# Mutating a nanobody against a Bacteroides glycosyltransferase

The target is a glycosyltransferase family 2 protein from Bacteroides thetaiotaomicron.

Target sequence: MPEITVLMPVRNGEKYIKDAINSVLRQTLTDFELLIIDDGSTDRTVEIIQGYTDQRIRLEKREHQFIPNLNEGIKLASAPYIARMDADDIMHTERLRIQLKRMKKKSGYHSMRHVG

Starting nanobody, numbered sequentially along the chain: QVQLVESGGGLVQSGDSLRLSCTASGRISSFILMGWYRQAPGKRRELVADITDDGDTRYADSVKGRFTISRDNTKDTVYLQMNSLKPEDTAVYYCNALGSRSYKPYWGKGTQVTVSS

Computed backbone of the complex, before any changes:
Amino acid sequence: MPEITVLMPVRNGEKYIKDAINSVLRQTLTDFELLIIDDGSTDRTVEIIQGYTDQRIRLEKREHQFIPNLNEGIKLASAPYIARMDADDIMHTERLRIQLKRMKKKSGYHSMRHVG
Amino acid sequence: QVQLVESGGGLVQSGDSLRLSCTASGRISSFILMGWYRQAPGKRRELVADITDDGDTRYADSVKGRFTISRDNTKDTVYLQMNSLKPEDTAVYYCNALGSRSYKPYWGKGTQVTVSS
């Protein structure tokens, strides 16, 4: 069971999704799940994601909906800690190590599952 | 908005010491992590040391025992004391910080350290 889930919602991200995924795969903390929620992309986004063989990547495809698919992603996450990441961002190489450490300090605060 | 400004670089002899400092300026937010990376010609940028806002430190093996990182949270400043410098420490040293709430990275422009034999 991974220590932390990176939750990445995406829609029509063909121009940036590769850089985002690569930045997560290069994290110094390695014990993570990358959960990508595709919100009905119509471009090459899904094709690009499916080209990765890294077993830490998990793709969940959904029809595009007004209600954010983020809440469903939180329920699907395998890890006790969740780090949200936009598909058009680049994650600092130390972010997961530092974010997980801080979230563990707050683990008793008001929640059984922690999102940050 | 936020700028990291390095100082303290220069040309020194093998065995000398230098102290680098980096101050965050602009509209200040708190930083959960501040640190130093370096890049020598023809090499990839590598971590030298980092330090959390509560004082936990980490060092590259190549600098352990010679370099000391510290920070002053009241001034948003991180320091790198570099003792027993070697020619292989020659590099551009970059300040780096990670925002406490956003986890947004900030990078300085770098300061040159050159260690002659």
């Amino acid at each position: 069971m991974p220590e932390i889930t990176v939750l990445m919602p995406v829609r029509n991200g063909e121009k940036y999704i590769k850089d985002a995924i690569n930045s997560v795969l290069r994290q110094t903390l390695t014990d993570f799940e990358l959960l990508i929620i595709d919100d009905g992309s119509t471009d090459r986004t899904v094709e690009i994601i499916q080209g990765y063989t890294d077993q830490r990547i998990r793709l969940e495809k959904r029809e595009h909906q007004f209600i954010p698919n983020l809440n469903e992603g939180i329920k699907l996450a395998s890890a006790p800690y969740i780090a949200r990441m936009d598909a058009d961002d680049i994650m600092h190489t130390e972010r997961l190590r530092i974010q997980l450490k801080r979230m563990k300090k707050k683990s008793g605060y008001h929640s059984m599952r922690h999102v940050g | 908005q936020v700028q990291l400004v390095e100082s303290g670089g220069g040309l020194v002899q093998s065995g000398d010491s230098l102290r680098l400092s980096c101050t965050a300026s602009g509209r200040i937010s708190s930083f959960i992590l501040m640190g130093w990376y370096r890049q020598a010609p023809g090499k990839r940028r590598e971590l030298v040391a980092d330090i959390t806002d509560d004082g936990d430190t980490r060092y590259a093996d190549s600098v352990k025992g010679r370099f000391t990182i510290s920070r002053d949270n009241t001034k948003d400043t991180v320091y790198l004391q570099m003792n027993s410098l070697k020619p292989e420490d020659t590099a551009v040293y970059y300040c780096n910080a990670l925002g406490s709430r956003s986890y947004k990275p900030y990078w300085g422009k770098g300061t040159q350290v050159t260690v002659s034999s």

All structures and binding outcomes here were computed, not measured.

## Round 1: Ile32→Trp, Leu98→Ser, Pro105→Tyr

With these three mutations, the nanobody was predicted to bind far more loosely than its parent, the starting design. In the parent, CDR1's Ile32 lay against target Ile98 and Arg102, CDR3's Leu98 against target His92 and Ile98, and Pro105 against target His92. The variant had no reliable pose. Two bulky rings may have crowded the interface while serine removed a hydrophobic contact.

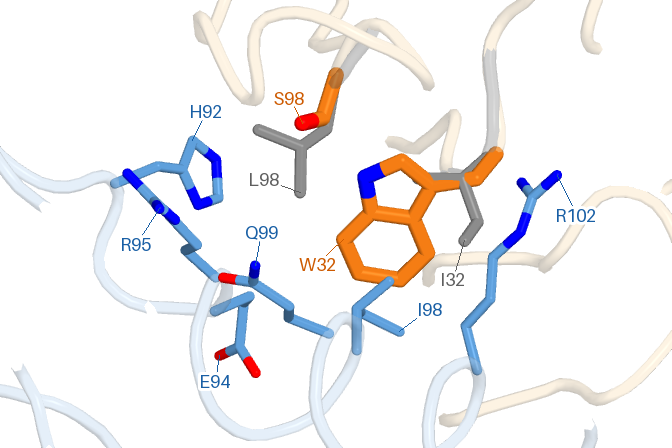
Ile32→Trp and Leu98→Ser laid onto the parent's pose near target His92, Ile98 and Arg102, with old side chains gray, new ones orange and target residues blue. These views use one predicted model apiece and draw its polar contacts as dashes; the discussion ignores those that don't recur across predictions.

## Round 2: Leu33→Phe, Pro105→Ala

This variant's engagement with the target likely remained steady. Phe33, in CDR1, kept leucine's contacts with target Glu94 and Ile98 and also reached His92, which Ala105 touched as proline had. The extra contact brought no clear gain, and the parent stayed.

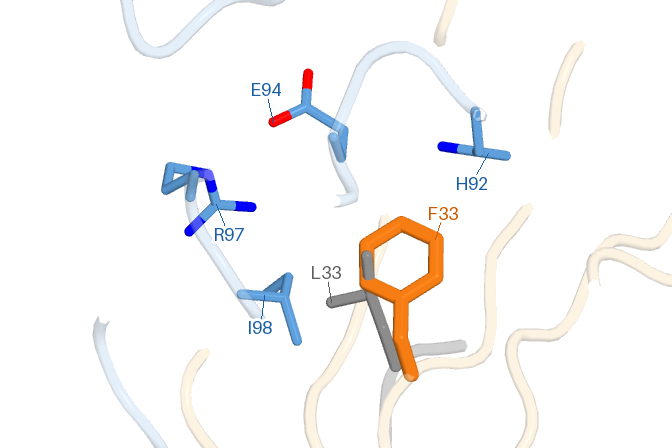
Leu33→Phe beside target His92, Glu94 and Ile98.

## Round 3: Ser100→Ile, Pro105→Arg

These CDR3 mutations sharply decreased the predicted affinity. Ser100 had made no steady contact, Pro105 had rested on target His92, and the variant could not be placed with confidence. A long, positive arginine may fit poorly beside that histidine, though isoleucine could also have disturbed the loop.

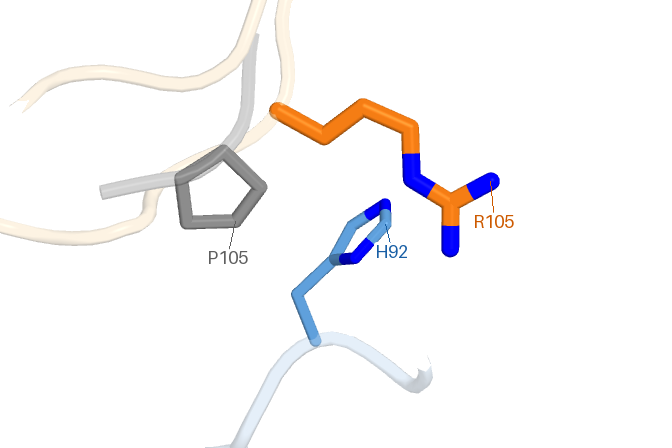
Pro105→Arg next to target His92.

## Round 4: Leu33→Phe, Leu98→Ile, Pro105→Ala

Where these mutations were made, predicted affinity climbed, and the variant became the parent. Phe33 and Ala105 made the same contacts as in round 2, so the difference points to Leu98→Ile, at least in this combination.

The new isoleucine kept leucine's contact with target His92 but lost the one with target Ile98, and the binder's Asp50 lost its salt bridge to target Arg97. The contacts do not explain the gain. Perhaps a side chain branched closer to the backbone steadied CDR3.

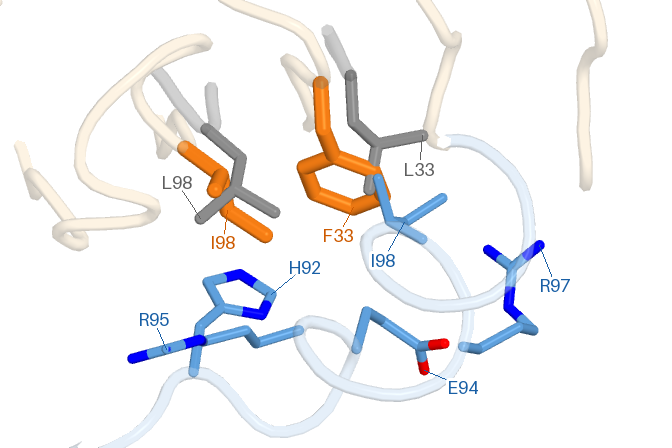
Leu33→Phe and Leu98→Ile near target His92, Glu94 and Ile98.

## Round 5: Asn96→Gln, Tyr103→Gln

This CDR3 pair likely made the nanobody a far looser binder. Asn96 had hydrogen-bonded to target His92, and Tyr103 had lain against target Arg95 and Gln99. No dependable pose emerged. Glutamine's extra carbon may have misplaced the hydrogen bond at 96, while at 103 it offered no flat ring for those long target side chains.

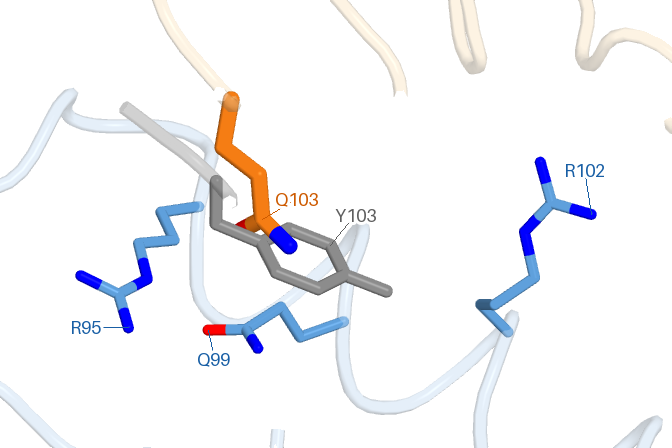
Tyr103→Gln near target Arg95 and Gln99.

## Round 6: Asp50→Asn, Arg58→Gln

For predicted binding, this CDR2 pair was strongly detrimental. Asp50 had sat near the like-charged target Glu94, while Arg58 had formed a salt bridge with Glu94 and leaned on target Arg97. Afterwards, Asn50 only grazed Arg97 and Gln58 hydrogen-bonded to it. Removing two like-charge pairings apparently did not make up for the lost salt bridge.

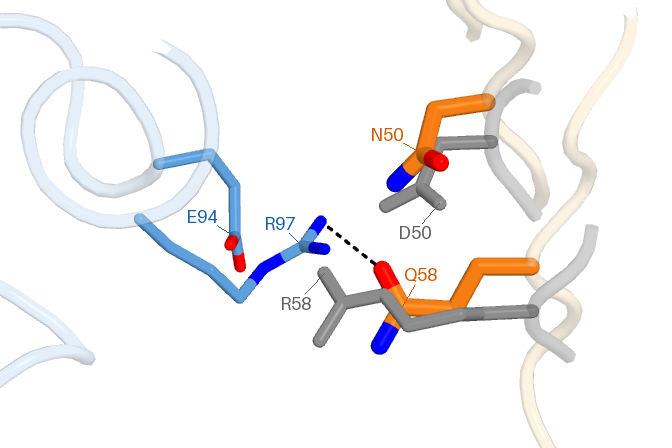
Arg58→Gln and Asp50→Asn facing target Glu94 and Arg97.

## Round 7: Arg58→Asp, Tyr103→Gly

This variant was predicted to hold the target far more loosely, and its pose was uncertain. Aspartate put a negative charge where Arg58 had paired with target Glu94, and glycine removed the ring that had covered target Arg95 and Gln99. Either could account for the drop.

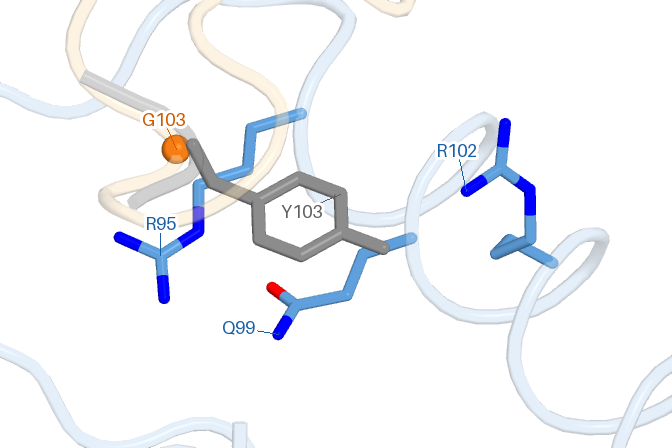
Tyr103→Gly laid onto the parent's pose near target Arg95 and Gln99.

## Round 8: Asn96→Asp, Ser100→Ala

Engagement with the target likely intensified, and both mutations were carried forward. Asn96 had hydrogen-bonded to target His92; Asp96 packed against it, and later models of this residue also showed a hydrogen bond. Position 100 made no steady contact before or after. The binder's Ile98 gained a contact with target Glu94, and framework Trp107 reached target Ile90.

A carboxylate of asparagine's length is a plausible partner for histidine, but neither mutation was tested alone.

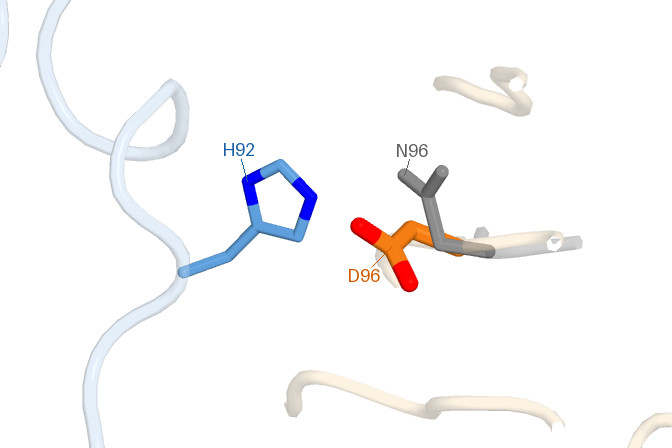
Asn96→Asp beside target His92.

## Round 9: Phe33→Tyr, Met34→Val

These CDR1 mutations increased the predicted affinity, giving a new parent. Tyr33 touched the same target residues as phenylalanine: His92, Glu94 and Ile98. Neither methionine nor valine at 34 made steady contact. In the framework, Tyr37 gained a contact with target Thr93, and Trp107 moved from target Ile90 to His92.

The added hydroxyl may suit these partly polar surroundings, or valine may have subtly reseated the nanobody.

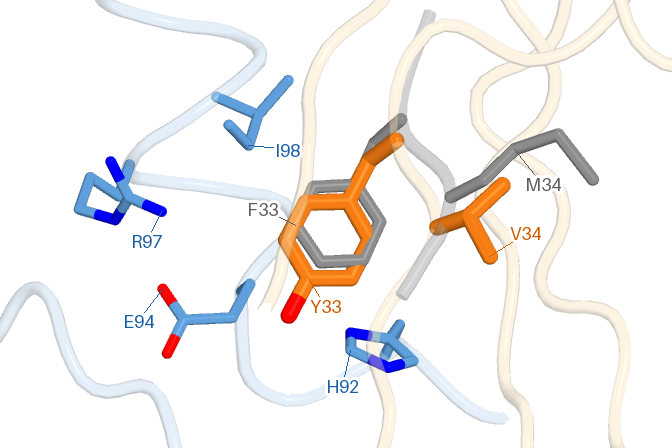
Phe33→Tyr beside target His92, Glu94 and Ile98.

## Round 10: Tyr103→Trp, Ala105→Ile

With these mutations, predicted affinity slipped. Trp103 kept tyrosine's contacts with target Arg95 and Gln99 and added target Ile98, while Ile105 reached target Ile90 as well as His92. However, the binder's Tyr37 lost touch with target His92 and Thr93, and the binder's Ile98 with target Glu94. The larger side chains may have propped neighbouring parts of the interface apart.

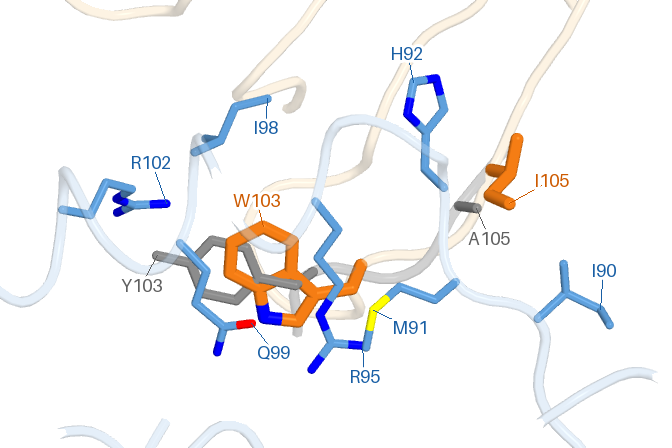
Tyr103→Trp and Ala105→Ile near target Ile90, His92, Arg95, Ile98 and Gln99.

## Round 11: Tyr33→Val, Arg58→Asp, Tyr103→Leu

This trio likely made a far looser binder, with no trustworthy pose. It removed the Tyr33 ring from target His92, Glu94 and Ile98, and the Tyr103 ring from target Arg95 and Gln99. It also reversed the charge that had paired with target Glu94, so no single cause stands out.

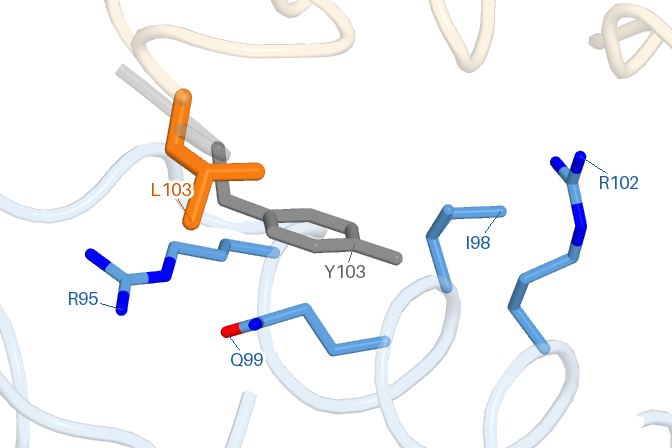
Tyr103→Leu near target Arg95 and Gln99.

## Round 12: Ser30→Asp, Tyr33→Val, Asp96→Asn

For binding, this set was predicted to be highly detrimental, and the model settled on no clear pose. Ser30, in CDR1, had made no steady contact, but Tyr33 and Asp96 had both held target His92. Asparagine had served at 96 in earlier parents, which casts more suspicion on the short valine, though the new charge at 30 may also have mattered.

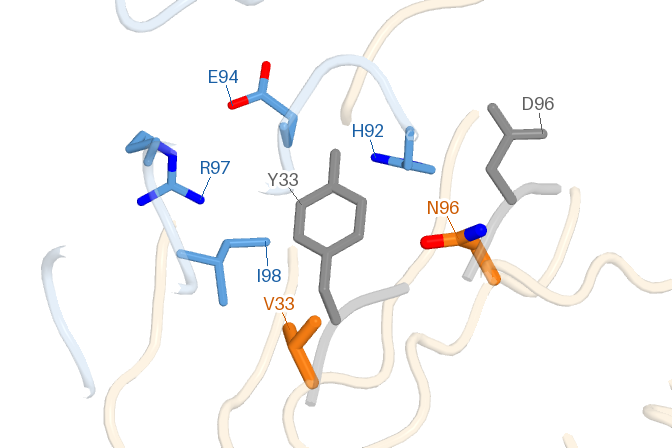
Tyr33→Val and Asp96→Asn near target His92, Glu94 and Ile98.

## Round 13: Asp96→Ser, Ile98→Val, Ser102→Ile

This CDR3 variant was predicted to bind much more loosely. Ser96 still hydrogen-bonded to target His92 but lacked aspartate's packing against it. Val98 kept His92, yet traded isoleucine's contacts with target Glu94 and Arg95 for target Ile98. Position 102 only brushed target Arg95 either way.

The binder's Asp54 gained a salt bridge with target Lys101, while Tyr37 lost target Thr93. The smaller residues at 96 and 98 may have left this patch underfilled.

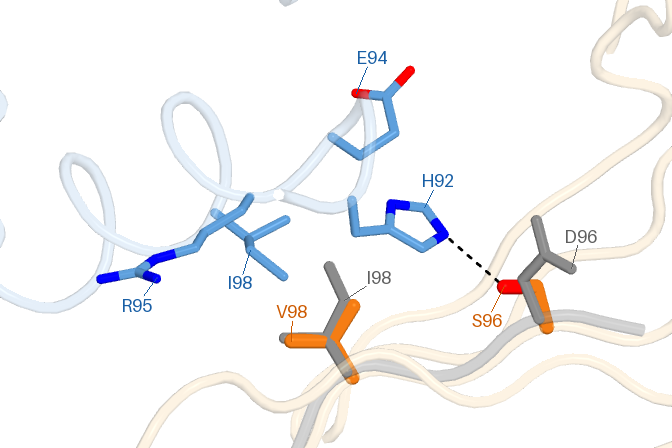
Ile98→Val and Asp96→Ser near target His92, Glu94, Arg95 and Ile98.

## Round 14: Arg58→Asp, Ile98→Leu, Tyr103→Gly

Engagement with the target likely faded sharply, and no convincing pose remained. Leucine reshaped the side chain that had met target His92, Glu94 and Arg95. The other two mutations, which removed the Glu94 salt bridge and the ring over Arg95 and Gln99, had already fared badly in round 7, so this says little about leucine.

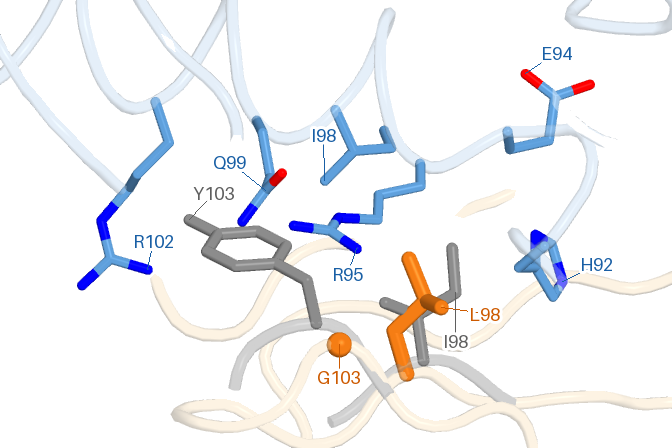
Ile98→Leu and Tyr103→Gly near target His92, Glu94, Arg95 and Gln99.

## Round 15: Ile32→Tyr, Asp56→Glu, Ile98→Pro

These mutations greatly decreased the predicted affinity and left the pose unresolved. Ile32 had packed against target Ile98 and Arg102, and CDR2's Asp56 had formed a salt bridge with target Lys101. Glutamate kept that charge, so likelier culprits are the bulkier ring at 32 and the proline, which could have distorted CDR3 beside target His92.

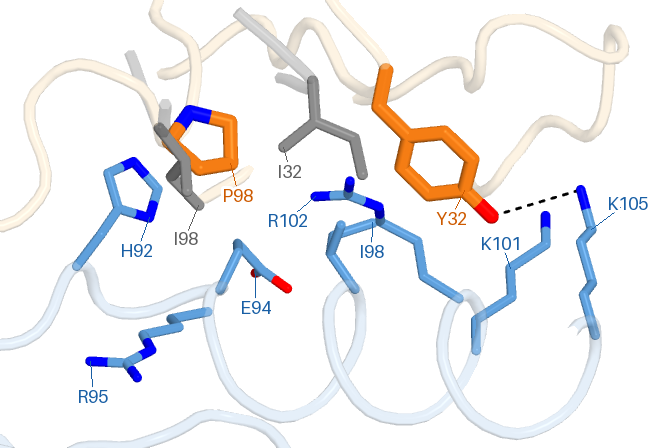
Ile32→Tyr and Ile98→Pro near target His92, Glu94, Ile98 and Arg102.

## Round 16: Tyr33→Leu, Ile98→Leu

Where both starting leucines were restored, predicted affinity fell steeply. Leu33 kept target Glu94 and Ile98 but no longer reached His92. Leu98 kept target His92 and Arg95, swapping Glu94 for target Ile98. Framework Tyr37 and Trp107 also let go of His92, suggesting that the ring at 33 and isoleucine at 98 together help seat the nanobody around it.

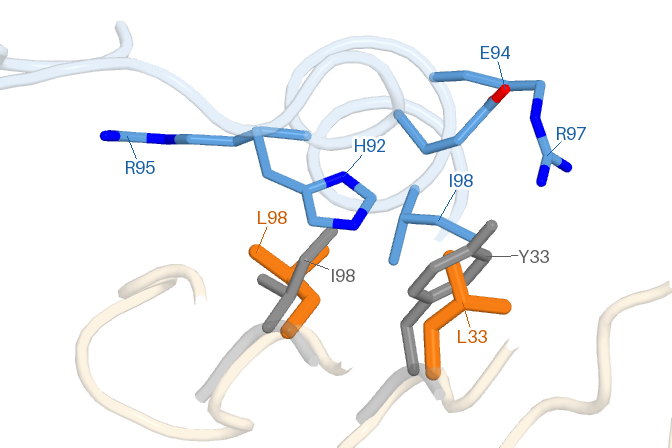
Ile98→Leu and Tyr33→Leu near target His92, Glu94, Arg95 and Ile98.

## Round 17: Asp56→Val, Tyr103→Val

This pair likely made the nanobody a much looser binder. Val56 lost aspartate's salt bridge with target Lys101 and made no steady contact in its place. Val103 still touched target Arg95 and Gln99, presumably over less area than tyrosine, and the binder's Tyr37 lost target Thr93.

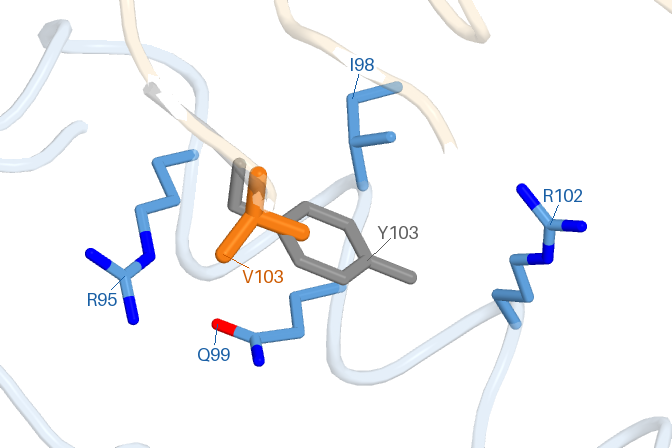
Tyr103→Val near target Arg95 and Gln99.

## The final design and what the target favors

The best design came from round 9 and was predicted to bind far better than the start, with a confidently modelled interface. It carried Leu33→Tyr, Met34→Val, Asn96→Asp, Leu98→Ile, Ser100→Ala and Pro105→Ala.

Final sequence: QVQLVESGGGLVQSGDSLRLSCTASGRISSFIYVGWYRQAPGKRRELVADITDDGDTRYADSVKGRFTISRDNTKDTVYLQMNSLKPEDTAVYYCDAIGARSYKAYWGKGTQVTVSS

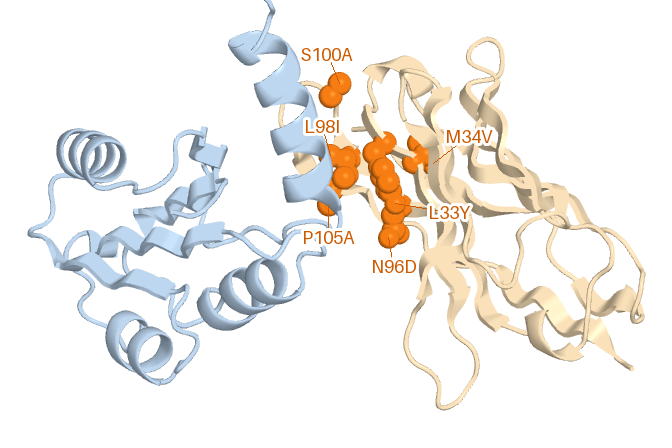
The final complex, with the target pale blue, the binder pale orange and side chains that differ from the start shown as orange spheres.

The predictions favored a binder that surrounds the target's loop residue His92. That meant a tyrosine ring at 33, a short, acidic aspartate at 96, isoleucine at 98 and a compact alanine at 105, supported by framework Tyr37 and Trp107. Along the adjoining helix, they favored keeping Ile32 against target Ile98 and Arg102, and Tyr103 across target Arg95 and Gln99.

The favored design also matched that helix's charges, pairing binder Arg58 with target Glu94, and binder Asp50, Asp53 and Asp56 with target Arg97, Arg102 and Lys101, respectively.

The predictions argued against large side chains at binder positions 32 and 105, short ones at 33, replacing Ile98 or Tyr103, and removing the charges at 56 and 58. Because mutations came in groups, these warnings are inferences. Extra contacts were not enough on their own: the favored side chains seemed to fit without displacing their neighbours.